# Reshaping a minibinder against human DHX37

We begin with a helical binder of 65 residues, which lays its first two helices against our target, the ATP-binding domain of the probable human RNA helicase DHX37.

The target: MEAVAEHPIVIVCGETGSGKTTQVPQFLYEAGFSSEDSIIGVTEPRRVAAVAMSQRVAKEMNLSQRVVSYQIRYEGNVTEETRIKFMTDGVLLKEIQKDFLLLRYKVVIIDEAHERSVYTDILIGLLSRIVTLRAKRNLPLKLLIMSATLRVEDFTQNPRLFAKPPPV

The starting binder: QSEEIMLLNILLELLRLQPDERRRRKYFRVIMEFVRDSNLSRETKREFRREAREIVRELRRRDRR

This is the structural model for those sequences.
């Protein structure tokens, strides 16, 4: 977690099934990255994954789904108590259209970045710029990109996506 | 709004960087959806649509060389 504290954009590498999808949001929650009106957002490329991961993380943390919630197109259980929000990548992209700086989020996690869905690629490009803008306004946003170890360099070596290569 | 304009300009910039037609079509679709759903004037929407189409055409011409 030290790299997350020191850097606005971090790559988290781990094989599918390593537990990163369930454990990373829990660590961030316990570290205080979800306080007051700021939440931890997690994108999944598929609706089923967003719903299932919200349920699993809530159960593992012994918390209600009022706190660990999901949002997919036309369906969700987000409340005022939500601190961890699982969603599809398209949902977050739509939220950026309505709130460009994503001011309700303290951390955004892009899960399964190795799958290279169109929305995930677009989100990474947008979020890298949004992180810079929020830092300039002293309202920092952290971006975590979770991927299997393959193809990570495609993200880190693109200067248009990242002003500085993020730590892996 | 000015935030919507900034968002669309970033998306257009990202579209220019796409290396192949498959990715360009996906970015183009997203741009067109954002323009449709935006609160921008009809004139501004037409300008963004026109620019997105021109970017795609320019990249196709470049690829054929």
């Amino acid at each position: 977690m030290e790299a997350v504290a020191e850097h606005p954009i971090v790559i988290v590498c781990g094989e599918t099934g390593s537990g990163k999808t369930t454990q990373v949001p829990q660590f961030l929650y316990e570290a205080g990255f979800s306080s007051e009106d700021s939440i931890i957002g997690v994108t999944e490329p598929r609706r089923v994954a967003a719903v299932a991961m919200s349920q699993r993380v809530a159960k593992e943390m012994n918390l209600s789904q009022r706190v660990v919630s999901y949002q997919i197109r036309y369906e969700g259980n987000v409340t005022e108590e939500t601190r961890i929000k699982f969603m599809t990548d398209g949902v977050l992209l739509k939220e950026i259209q309505k709130d460009f700086l994503l001011l309700r989020y303290k951390v955004v996690i892009i899960d399964e970045a190795h799958e290279r869905s169109v929305y995930t690629d677009i989100l990474i490009g947008l979020l890298s710029r949004i992180v810079t803008l929020r830092a300039k306004r002293n309202l920092p946003l952290k971006l975590l990109i979770m991927s299997a170890t393959l193809r990570v360099e495609d993200f880190t070596q693109n200067p248009r996506l990242f002003a500085k290569p993020p730590p892996v | 709004q000015s935030e919507e304009i900034m968002l669309l300009n970033i998306l257009l910039e990202l579209l220019r960087l796409q290396p192949d037609e498959r990715r360009r079509r996906k970015y183009f679709r997203v741009i067109m959806e954002f323009v449709r759903d935006s609160n921008l004037s009809r004139e501004t929407k037409r300008e963004f649509r026109r620019e997105a189409r021109e970017i795609v055409r320019e990249l196709r011409r470049r690829d054929r060389r």

Every structure and binding effect here is a computed estimate, presumably sensible but never measured.

On binder helix 1, Leu7 and Ile10 rest against the target's hydrophobic Phe100 and Leu126. On helix 2, Tyr27 and Val30 cover target Ile122. Salt bridges join binder Glu13, Arg23 and Asp37 to target Arg129, Asp121 and Lys94, respectively. We compare each mutant with the best design so far, the parent sequence.

## 1. Leu14 to Glu, Leu17 to Trp

These helix 1 leucines touch target Gly125 and Arg160, respectively. With both swapped, predicted affinity falls, and the parent sequence stays. Glu14 forms salt bridges with target Arg129 and Arg160, and Trp17 still meets Arg160, but the helix loses contacts with target Phe100 and Leu126. The new charge pairs may not repay that hydrophobic loss.

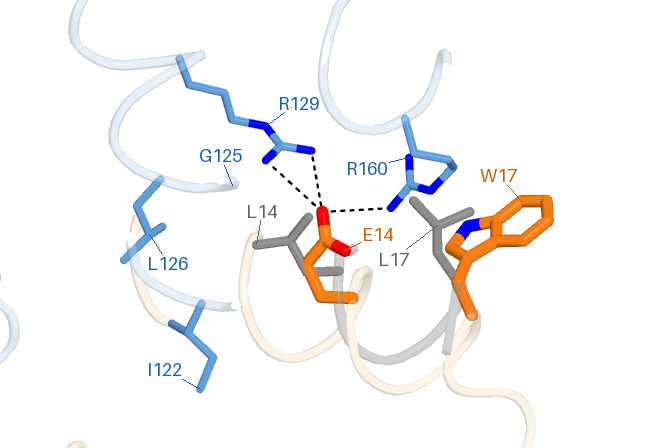
Leu14 to Glu and Leu17 to Trp, with old side chains gray, new ones orange, and target residues, including Gly125, Arg129 and Arg160, blue. Each close-up shows one of several predicted models, with close polar atoms joined by dashes; the discussion ignores those that don't recur across predictions.

## 2. Arg25 to Gln, Phe34 to Val

On helix 2, Arg25 has no lasting partner, while Phe34 lies against target Leu93 and Gln97. This mutant scores slightly below the parent sequence. Val34 reaches only Gln97, and binder Arg23 trades target Asp121 for Asp154. Thinner hydrophobic cover could be the cost, though we cannot separate the swaps.

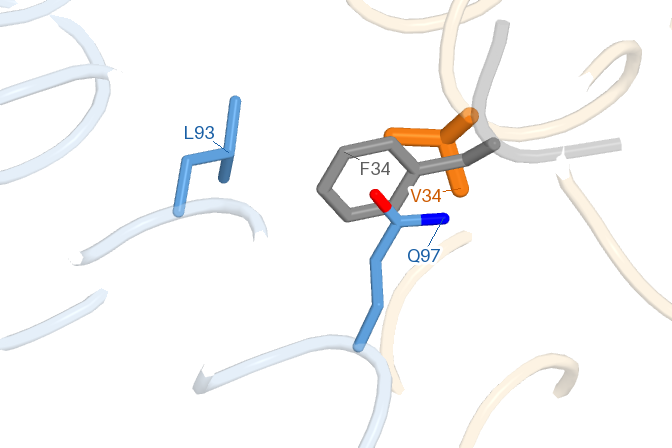
Phe34 to Val, beside target Leu93 and Gln97.

## 3. Glu3 to Gly, Lys26 to Glu

Glu3, early in helix 1, touches target Phe100, and Lys26, on helix 2, touches target Val118. Predicted affinity rises, and both swaps carry forward. Gly3 only grazes Phe100, Glu26 keeps the Val118 contact, and binder Arg23 gains a hydrogen bond to the backbone of target Arg116. A negative charge may suit the neighborhood of those arginines, although either swap could be responsible.

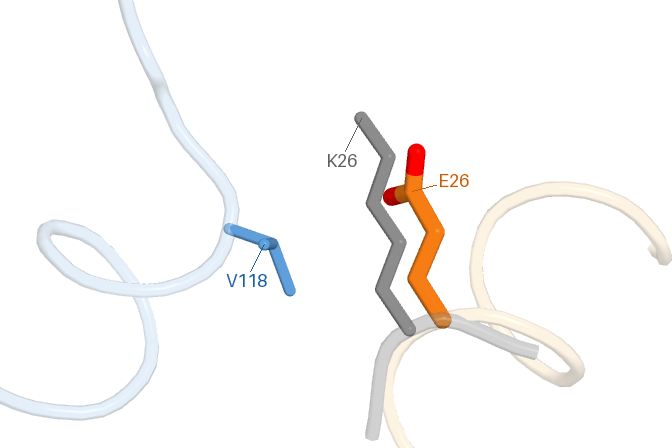
Lys26 to Glu, beside target Val118.

## 4. Tyr27 to Met, Phe34 to Val

Tyr27 now contacts target Val118 and Ile122, while Phe34 still meets target Leu93 and Gln97. The pair comes out slightly ahead in the prediction, giving us a new parent sequence. Met27 keeps the tyrosine's partners. Val34 gives up Leu93 but retains the backbone hydrogen bond to Gln97, which binder Glu4 now also engages. Flexible methionine may fit this patch more easily, but since Val34 has accompanied both a gain and a loss, its own contribution is unclear.

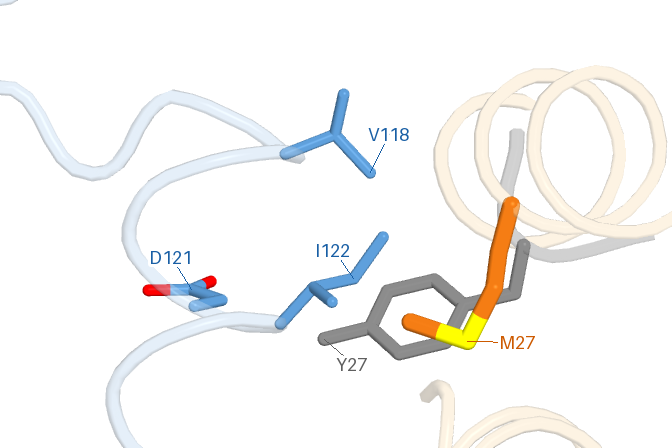
Tyr27 to Met, with target Val118, Asp121 and Ile122.

## 5. Leu17 to Glu, Met27 to Leu

Leu17 leans on target Arg160, with a backbone hydrogen bond as well, and Met27 spans target Val118 and Ile122. The calculation disfavors this mutant. Glu17 preserves the Arg160 contacts, but Leu27 misses Val118, and binder Arg23 loses its salt bridge to target Asp121. Perhaps branched leucine fits less well, or the new glutamate distracts Arg23.

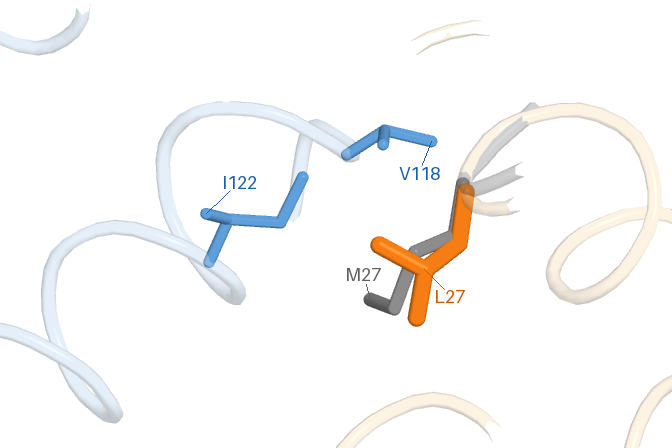
Met27 to Leu, beside target Val118 and Ile122.

## 6. Ser38 to Gln

Ser38, in the loop after helix 2, just brushes target Gln97. Predicted affinity holds about steady, so serine stays. The longer glutamine hydrogen-bonds to Gln97, while binder Glu4 and Val34 lose their bonds to it. This looks like an exchange of partners with little net benefit.

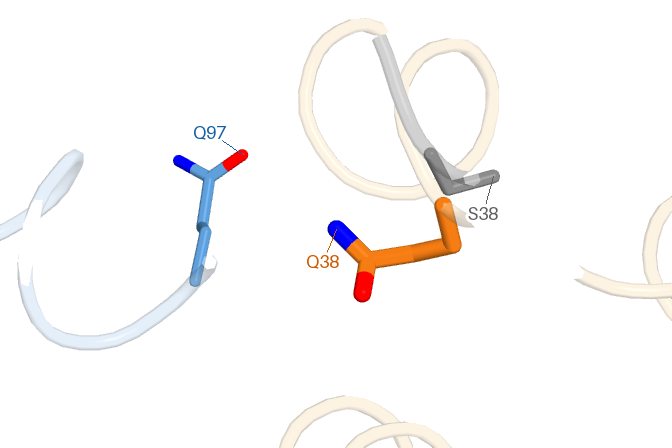
Ser38 to Gln, beside target Gln97.

## 7. Leu8 to Ile, Glu33 to Asn

Leu8, on helix 1, makes no persistent target contact, and Glu33, on helix 2, skims target Tyr119. The mutant scores about level with the parent sequence and is set aside. Neither new residue holds on to the target, which probably explains the indifference.

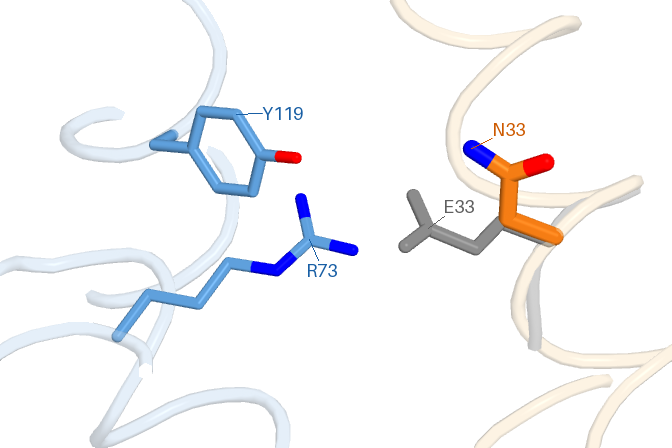
Glu33 to Asn, with target Arg73 and Tyr119.

## 8. Glu13 to Tyr, Leu14 to Tyr

Back on helix 1, Glu13 pairs with target Arg129, and Leu14 sits over target Gly125. The prediction is essentially a tie, and we keep the parent sequence. Tyr13 hardly reaches Arg129, but Tyr14 hydrogen-bonds to it while still covering Gly125. That bond may compensate for the missing salt bridge.

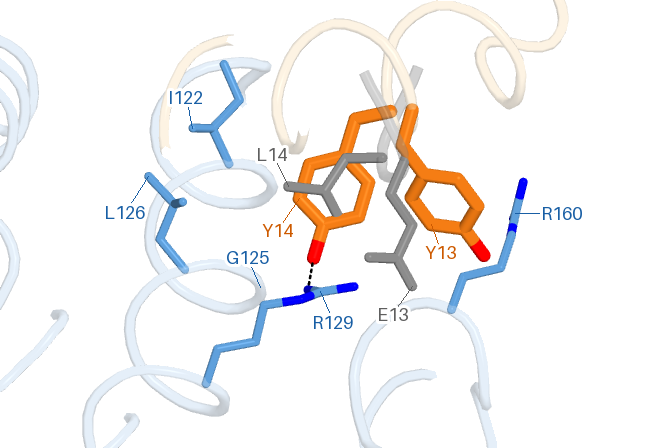
Glu13 to Tyr and Leu14 to Tyr, with target Gly125, Arg129 and Arg160.

## 9. Leu17 to Ala

Here we shorten the leucine that rests against target Arg160, a loop residue. Predicted affinity rises slightly, and alanine joins the parent sequence. Ala17 has no stable target contact and nothing is gained elsewhere, so the contacts don't explain the improvement. Apparently, touching Arg160 from here is dispensable.

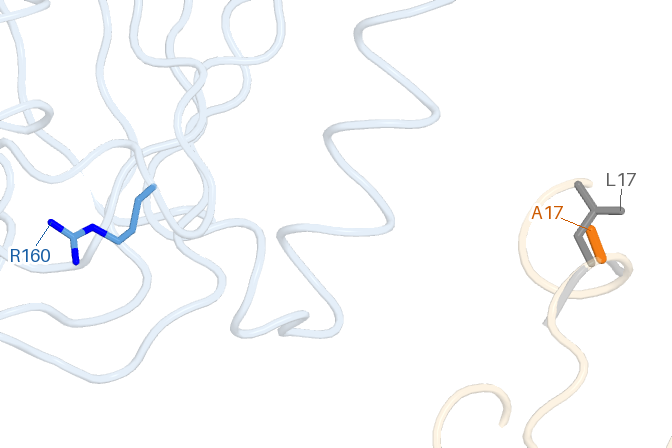
Leu17 to Ala, with target Arg160.

## 10. Ser2 to His

Ser2 sits at the start of helix 1 without a target partner. The calculation has no real preference, so serine remains. Histidine finds no partner either, presumably lying too far away. A salt bridge appears between binder Glu33 and target Arg73, without evident benefit.

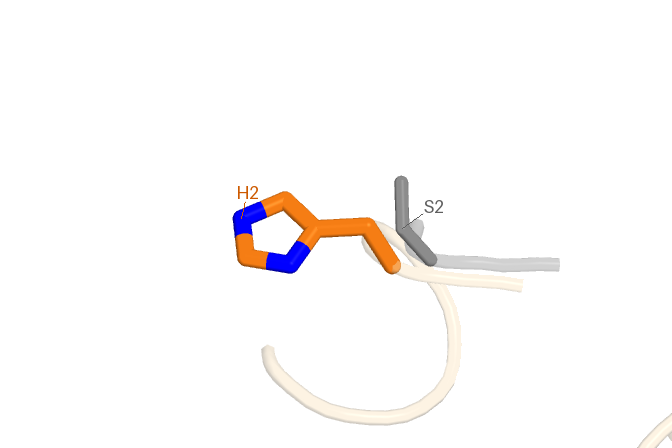
Ser2 to His, with no target residue near enough to show.

## 11. Gln18 to Glu

Gln18 lies in the loop between the first two helices, clear of the target. Predicted affinity hardly moves, and the swap is dropped. Glu18 also stays clear, so its charge probably faces solvent.

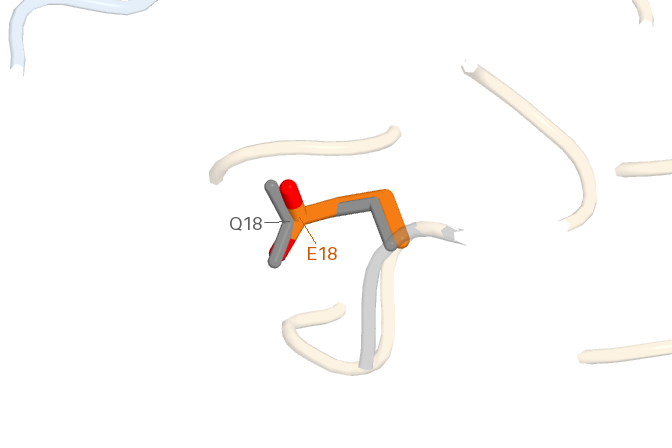
Gln18 to Glu, with no target residue in close range.

## 12. Val30 to Ile

Val30, in the middle of helix 2, nestles against target Tyr119 and Ile122. The mutant comes out about even in the prediction, leaving valine in place. Isoleucine meets the same residues, suggesting that this patch accepts an extra carbon without rewarding it.

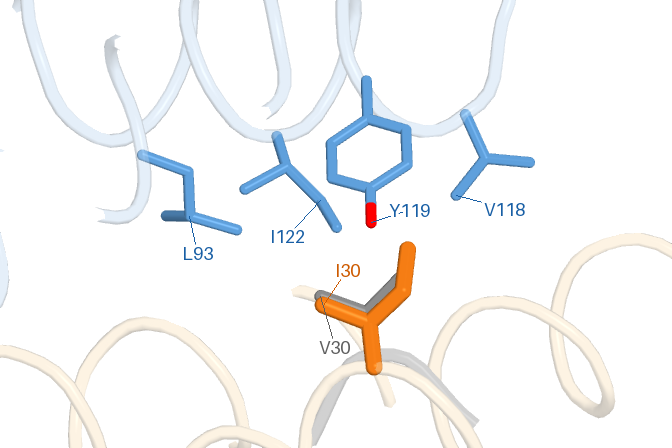
Val30 to Ile, among target Leu93, Val118, Tyr119 and Ile122.

## 13. Gln18 to Glu, Thr44 to Gln

Neither the loop's Gln18 nor Thr44, on helix 3, engages the target. This mutant scores much like the parent sequence, which stands. Both replacements remain off the interface, a likely reason for the tie, although binder Leu14 and Met27 slip from target Gly125 and Ile122.

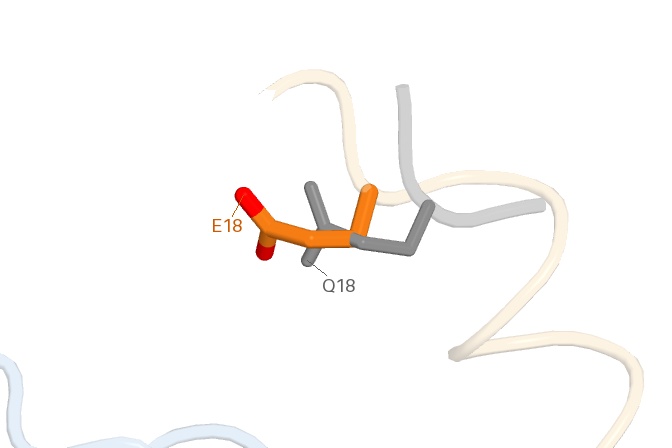
Gln18 to Glu, with no target residue close enough to draw.

## 14. Glu4 to His

Glu4, on helix 1, lies along target Gln97 and hydrogen-bonds to it. Histidine comes out behind in the prediction, so glutamate stays. His4 scarcely reaches Gln97, and binder Val34 loses its backbone bond there too. Weakened pairing with Gln97 plausibly outweighs a new salt bridge between binder Glu13 and target Arg160.

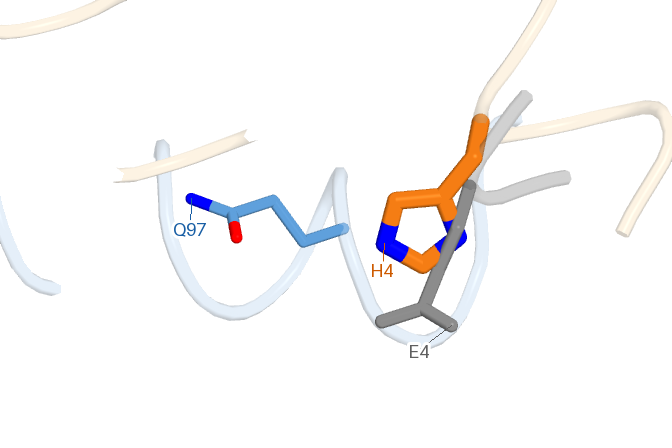
Glu4 to His, beside target Gln97.

## What this target wants

The best design overall is mutant 9: QSGEIMLLNILLELLRAQPDERRRREMFRVIMEVVRDSNLSRETKREFRREAREIVRELRRRDRR

It carries Glu3 to Gly, Leu17 to Ala, Lys26 to Glu, Tyr27 to Met and Phe34 to Val. Its predicted affinity is far above the starting design's, with moderate confidence in the modelled interface.

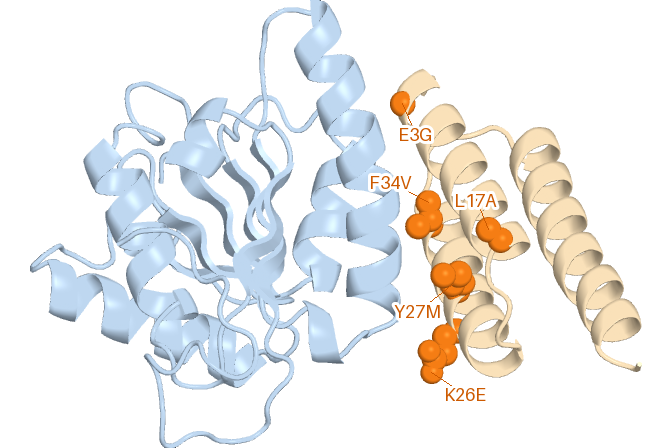
The final complex, with the target pale blue, the binder pale orange and the changed side chains as orange spheres.

The predictions favor a hydrophobic center. Binder Met6, Leu7 and Ile10 cover the target surface around Phe100 and Leu126, while binder Leu11, Met27 and Val30 gather around target Ile122. Isoleucine serves about equally well at position 30.

Around that center, the favored design offers polar partners: Glu4 and the Val34 backbone for target Gln97, Arg23 for target Asp121 and the Arg116 backbone, and Asp37 for target Lys94. Several of these binder residues are never swapped, so their importance is inferred from structure alone. The calculation also prefers a small alanine at 17, and Gly3 together with Glu26.

The predictions argue against histidine at binder position 4, Glu14 combined with Trp17, and Glu17 combined with Leu27. Swaps away from the interface do little, and a new hydrogen bond or salt bridge seems to offer little when existing contacts are lost in exchange.